User: How does a binder grip exposed strands where hydrophobic side chains lie among threonines, arginines and histidines? That is the problem at this site on a winged helix-turn-helix domain-containing protein from Burkholderiales.

The target sequence is: MNARQHALSLILARLPGNDAGTQRARMLAAMRELGSITTFEAMRFLDVFDPRPRIHELRHRHGHHITTAMRAEQTESGVLHRVGVYFLSSGGGGTC

The starting minibinder, of 93 residues, is: SPEELLKPLMKELKKELAKADTQEEKFAAMKRLAEKYFGKKMPRIASEMINFIQNIHEDFKKRGEEFSDQELLDSVPQMFVDVVEDVEYEDNE

Modelled complex:
Amino acid sequence: MNARQHALSLILARLPGNDAGTQRARMLAAMRELGSITTFEAMRFLDVFDPRPRIHELRHRHGHHITTAMRAEQTESGVLHRVGVYFLSSGGGGTC
Amino acid sequence: SPEELLKPLMKELKKELAKADTQEEKFAAMKRLAEKYFGKKMPRIASEMINFIQNIHEDFKKRGEEFSDQELLDSVPQMFVDVVEDVEYEDNE
């Protein structure tokens, strides 16, 4: 487990639960503490079943300024997957 | 419409990325083109795109990671959508 994965596991441990608000809180914490979070990291290490609706809610219901970059990641099988990477801008504040 | 400006921006960006030698040059080209295509008519879109481009650059520079040209070409349309949604949301508050 690399350093990012360890930090994500600590976020999950301190913000447990599976309601949408707690999932948003974990994703915000990851973006603030790690700079960014990928869709894959949110699903695998933050126990967020579908990160995209959570990002939509953070943008439109809670006023966070989140942008998306696209990265290419190669799986163990050699297949190239595009993943979203979410960044919280410095102007973002508010609830989750 | 802002979507109509994105297509010529993307064509010019592809050429600029192919000519650039460093990540710094590639991110500078992205910021320059956002200002070129949006700066006069849609200055809030231009400024928000430039801010996001800088934030992405700073974050991945701290990680020692680089973007390929295709990753940047894939990112700009998504960033544009995000920025337009953010600008429209704030105007409606």

Expert: It has to cover nonpolar surface while accommodating the polar groups nearby, here using helices 3 and 4 and the loop between them. All the structures and outcomes we discuss are computed, not measured.

User: What does Asp59His do in the binder's helix 3?

Expert: The modelled interaction gets much stronger, and this becomes the working design. Aspartate rests against target Phe87, whereas histidine also reaches target Gly35. Binder Asn55 gains contacts with target Thr67 and Phe87, though a few others disappear. The ring probably fits this spot better than a small charged group.

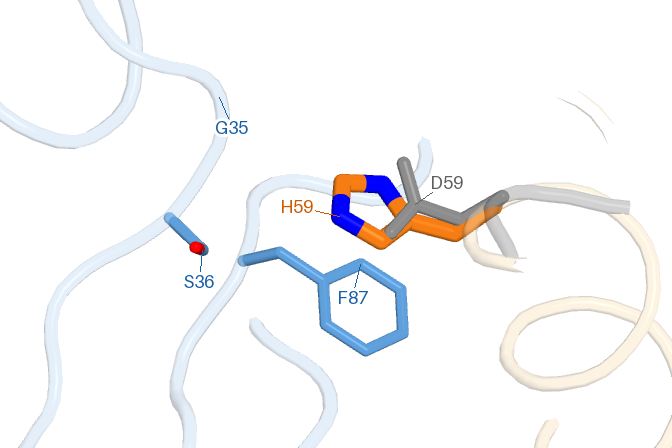
Asp59His is shown near target Gly35, Ser36 and Phe87 (blue), with the old side chain (gray) overlaid on the pose of the new (orange). Here and below, any dashes link polar atoms that lie close in one sampled model; a bond that most other predictions lack is treated as absent in the text.

User: What about Ile56Gln in helix 3 with Gln78Ser in helix 4?

Expert: That design is a far poorer predicted binder. Isoleucine touches target Thr67, Ala69 and Phe87, but glutamine keeps only Ala69. Ser78 retains target Met70 and loses Thr68. Reduced packing is the likely cause, though either mutation could be responsible.

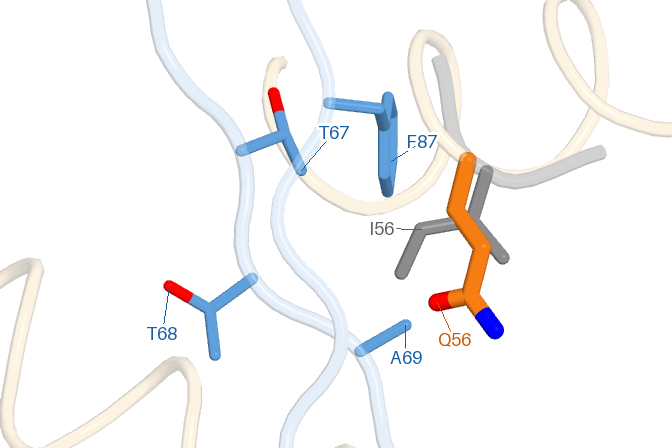
Ile56Gln is shown with target Thr67, Thr68, Ala69 and Phe87.

User: And Glu65Asp, in the binder's loop?

Expert: Predicted affinity is essentially unchanged, so glutamate stays. Both acids only graze target Arg71 in these models.

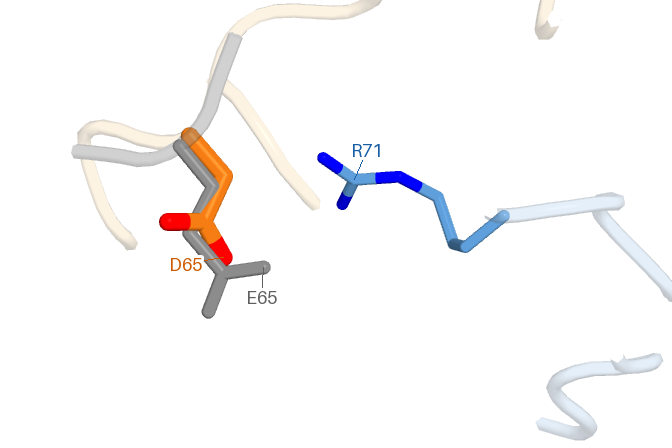
Glu65Asp appears beside target Arg71.

User: How does Ser75Met in helix 4 fare?

Expert: It underperforms badly in silico. Serine hydrogen-bonds to the backbone of target Met70. Methionine lies against target Ala69 and Met70 without that bond, and binder Asp74 and Gln78 lose contacts, suggesting that its bulk crowds them away.

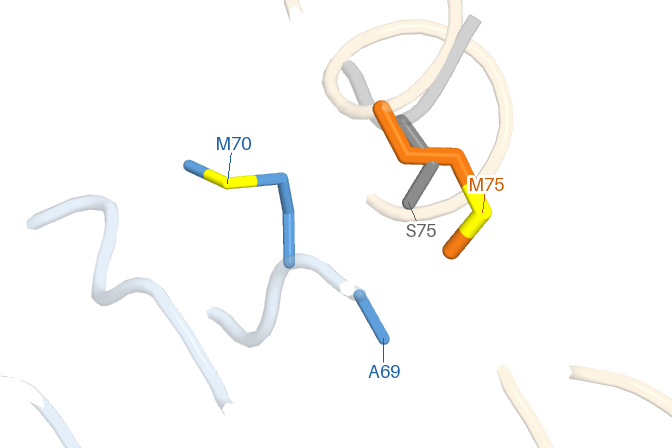
Ser75Met is drawn with target Ala69 and Met70.

User: What happens with Phe60Trp in helix 3?

Expert: The predicted effect is negative. Tryptophan trades phenylalanine's contacts with target Ala69 and Phe87 for one with Val85, perhaps because the larger ring cannot settle in the same place.

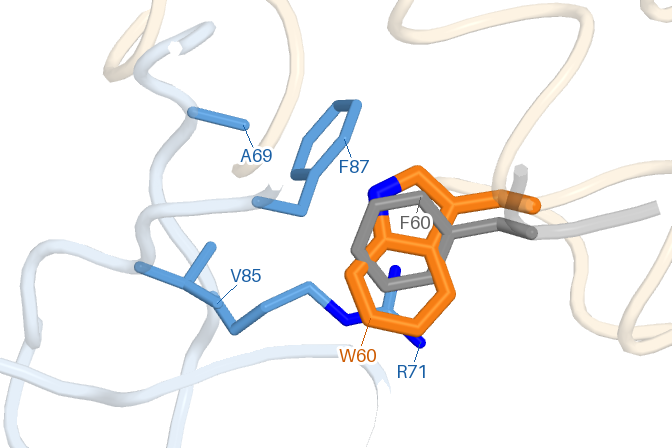
Phe60Trp appears among target Ala69, Arg71, Val85 and Phe87.

User: And Phe67Trp in the loop?

Expert: It is expected to reduce affinity. Tryptophan keeps the contacts with target Ala69 and Arg71 and adds Met70, but binder Phe60 loses target Ala69. The extra surface may come at its neighbour's expense.

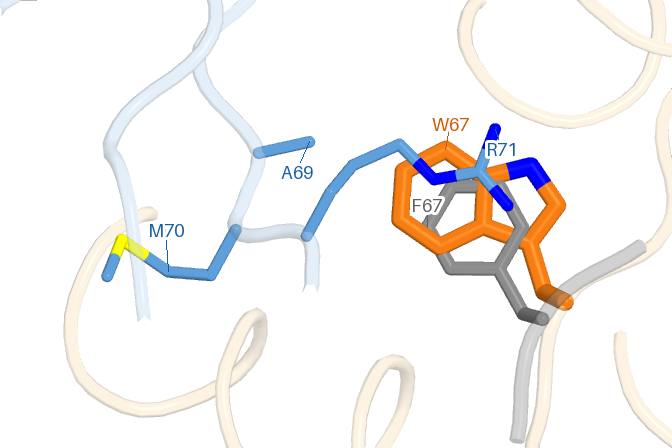
Phe67Trp is shown with target Ala69, Met70 and Arg71.

User: What of Phe52Glu in helix 3 with Asp86Ser in helix 4?

Expert: This is a better predicted binder, and both mutations join His59 in the working design. Glu52 touches target Thr67 as phenylalanine does, and adds a hydrogen bond to it. Ser86 gives up aspartate's salt bridge to target Arg59 and merely brushes His60, while binder Glu85 gains a hydrogen bond to target His56. The new bonds may outweigh the lost bridge, but neither mutation can be credited alone.

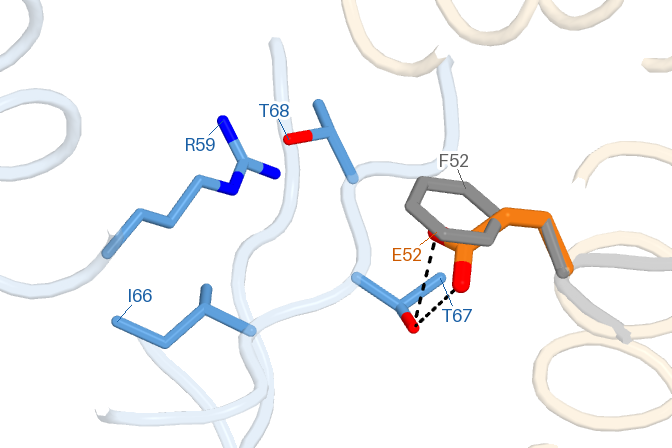
Phe52Glu is drawn with target Arg59, Ile66, Thr67 and Thr68.

User: How does Phe67Leu in the loop compare?

Expert: It performs about equally in silico and is not kept. Leucine holds on to target Arg71 but not Ala69, and some neighbouring contacts lapse, including binder His59 with target Gly35. An aromatic ring seems optional here.

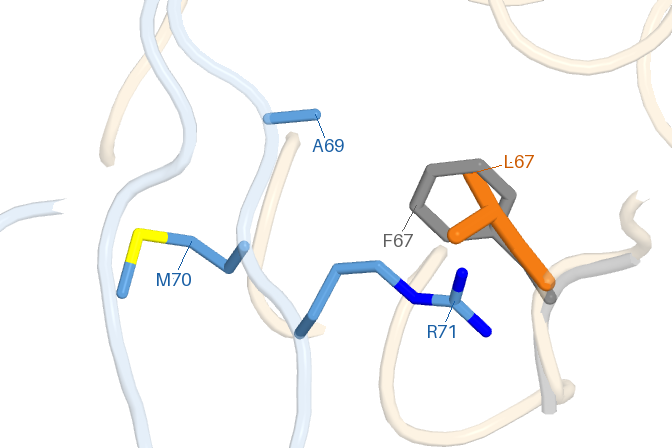
Phe67Leu appears with target Ala69, Met70 and Arg71.

User: What does Arg63Leu do in helix 3?

Expert: The predicted effect is neutral, and arginine stays. Leucine removes a positive charge near target Arg4 but finds no lasting contact, so that apparent repulsion probably costs little.

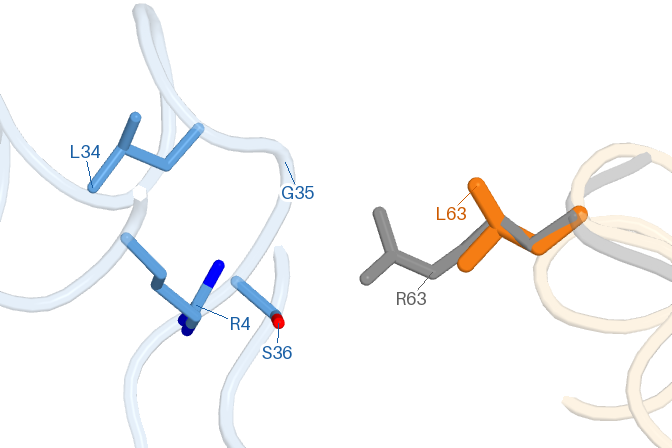
Arg63Leu is shown with target Arg4, Leu34, Gly35 and Ser36.

User: And Glu65Lys, a charge reversal in the loop?

Expert: The modelled interaction holds steady, leaving the working design as it is. Glu65 forms a salt bridge with target Arg71 in that design, whereas lysine hardly reaches it. This bridge appears dispensable.

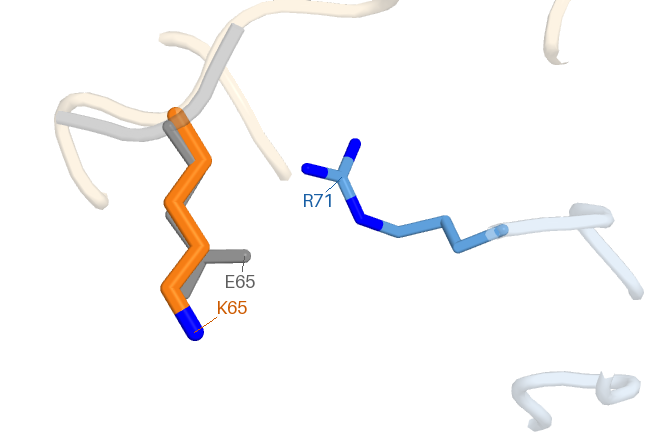
Glu65Lys is drawn beside target Arg71.

User: What about His59Leu in helix 3 with Glu85Asn in helix 4?

Expert: The modelled interaction gets much weaker. Leucine keeps target Phe87 but loses Gly35. Asn85 loses glutamate's hydrogen bond and packing with target His56, and only skims His60. Either loss could matter, and new hydrogen bonds from binder Arg63 to target Gly35 and Ser36 apparently fail to compensate.

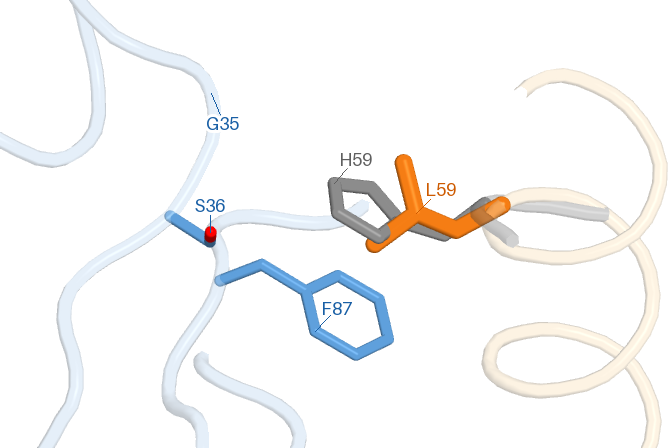
His59Leu appears with target Gly35, Ser36 and Phe87.

User: How do Gln78Leu and Tyr89Leu, both in helix 4, fare together?

Expert: They are expected to reduce affinity. Leu78 covers target Thr68 and Met70, as glutamine does. Leu89 still touches target His60 but lacks tyrosine's hydrogen bond to its backbone. That bond is a plausible cause, although the pair leaves it unproven.

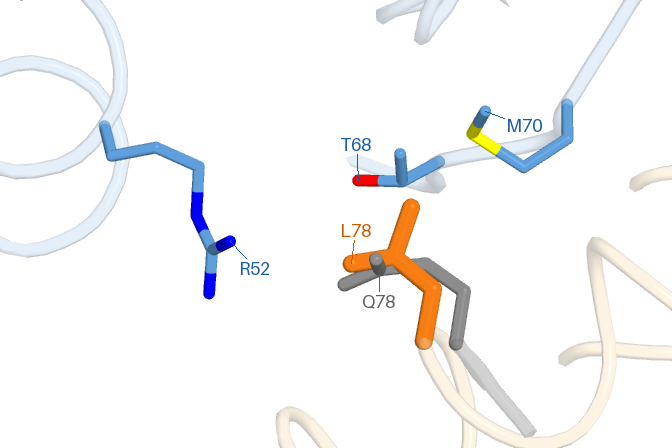
Gln78Leu is shown with target Arg52, Thr68 and Met70.

User: What does Asp74Trp do in helix 4?

Expert: Predicted affinity stays level, and aspartate is retained. Both residues touch target Met70 and Arg82. Tryptophan forfeits the salt bridge to Arg82 and spreads onto target Arg71 and Ala72, so added packing may offset the lost charge pair.

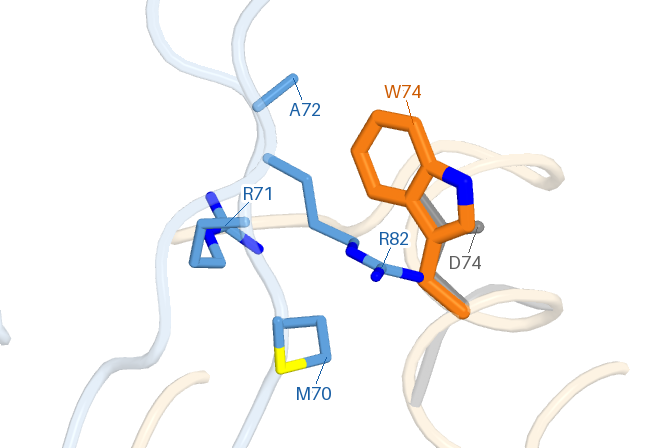
Asp74Trp is drawn with target Met70, Arg71, Ala72 and Arg82.

User: And Arg63Glu in helix 3 with Glu71Lys in helix 4?

Expert: The predicted effect is strongly negative. Glu63, replacing the arginine near target Arg4, has no stable partner. Binder Glu71 forms a salt bridge with target Arg71 and a hydrogen bond to the backbone of target Ala72. Lysine loses both and puts like charges together, while binder Glu66 and Phe67 also let go of that arginine. Repulsion there seems the likeliest explanation, though the mutations are not separated.

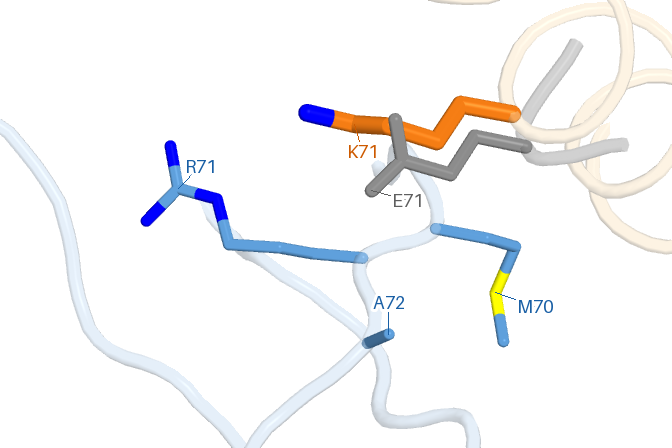
Glu71Lys appears with target Met70, Arg71 and Ala72.

User: What happens with His59Val in helix 3?

Expert: It underperforms in silico. Valine touches target Phe87 but not Gly35, and binder Phe60 slips off target Ala69. Aspartate, leucine and valine all miss Gly35, which suggests that histidine's shape matters. Yet that contact also vanishes in some designs with unchanged predictions, so it is only a partial explanation.

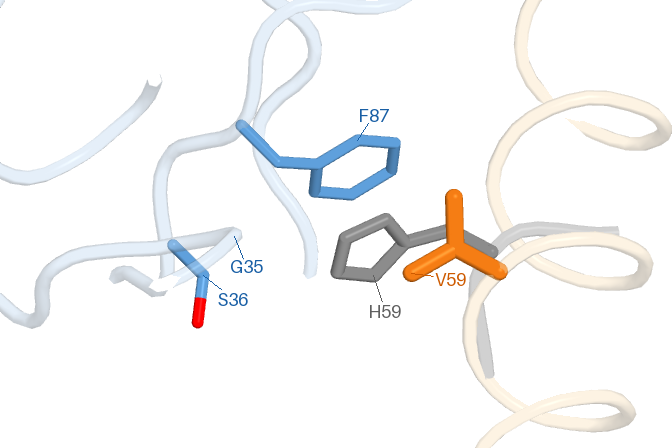
His59Val is shown with target Gly35, Ser36 and Phe87.

User: What if Gln78Leu is paired with Tyr89Ser in helix 4?

Expert: The result is a poorer predicted binder. Leu78 again preserves packing with target Thr68 and Met70, but serine scarcely meets target His60 and loses the backbone bond. Binder Asp82 also loses its hydrogen bond to target Thr68. Since both designs with Leu78 also replace Tyr89, the cost could lie at either position.

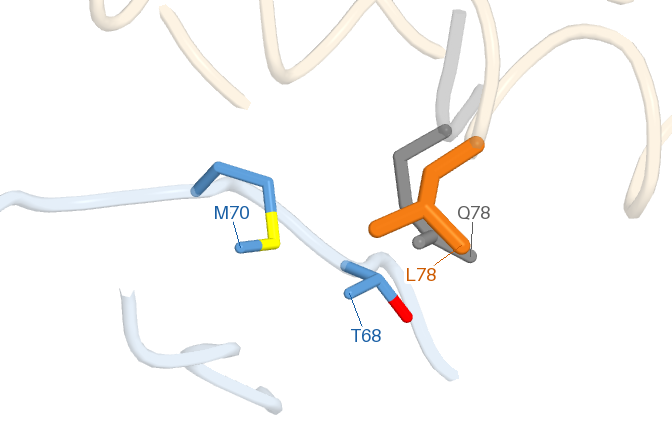
Gln78Leu is drawn beside target Thr68 and Met70.

User: How about Glu71Gln in helix 4?

Expert: Little change in affinity is expected, so glutamate stays. Glutamine replaces the salt bridge to target Arg71 with a hydrogen bond and loses the contacts with target Ala72. A neutral polar partner appears sufficient.

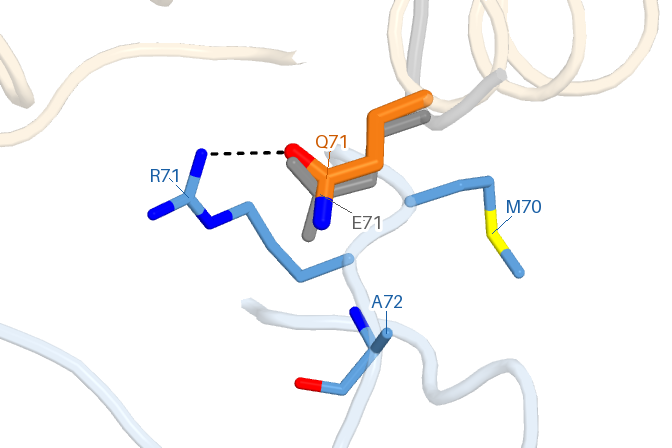
Glu71Gln appears beside target Met70, Arg71 and Ala72.

User: And Tyr89Asp in helix 4?

Expert: It roughly matches the working design in silico and is not adopted. Aspartate still touches target His60, and a hydrogen bond to that residue replaces tyrosine's bond to its backbone. Hydrogen bonding may count for more here than the ring.

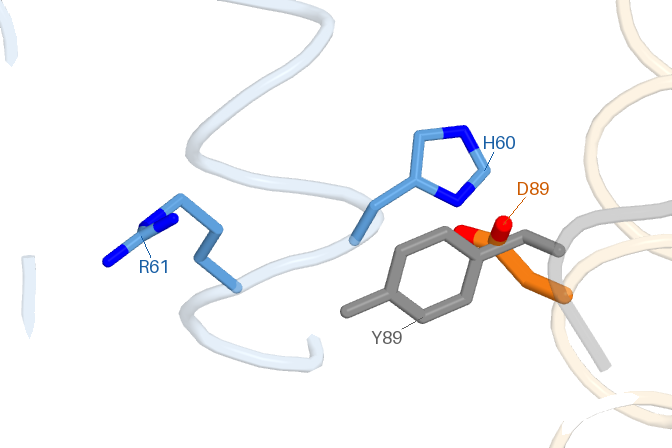
Tyr89Asp is shown with target His60 and Arg61.

User: Which design comes out best overall?

Expert: The one carrying Phe52Glu, Asp59His and Asp86Ser. It is a far better predicted binder than the start, with a confidently modelled interface.

Its sequence is: SPEELLKPLMKELKKELAKADTQEEKFAAMKRLAEKYFGKKMPRIASEMINEIQNIHEHFKKRGEEFSDQELLDSVPQMFVDVVESVEYEDNE

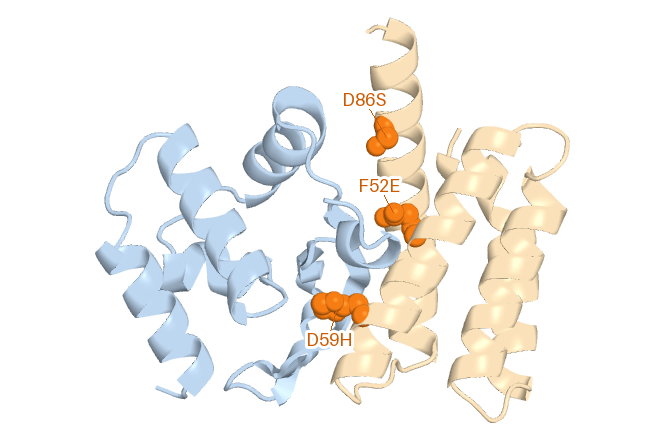
The whole complex shows the target in pale blue and the binder in pale orange, with side chains that differ from the start as orange spheres.

User: What does this target want from a binder?

Expert: In helix 3, the predictions favor hydrophobic Ile56 and Phe60 over target Ala69 and Phe87, and His59 spanning target Gly35 and Phe87. They also favor Glu52 bonding to target Thr67, at least alongside binder Ser86.

In helix 4, they favor small, polar Ser75 at the backbone of target Met70, and glutamate or glutamine at position 71 facing target Arg71. Binder Asp82 pairs with target Arg59 but is never varied. Support for binder Gln78, and for hydrogen bonds from positions 85 and 89 to the target's histidines, comes mainly from paired mutations and is less certain.

Binder positions 63, 65 and 74 tolerate quite different side chains, and 67 accepts leucine. The predictions argue against tryptophan at 60 or 67, bulk at 75, replacing His59 and, probably, a polar residue at 56 or a positive charge at 71.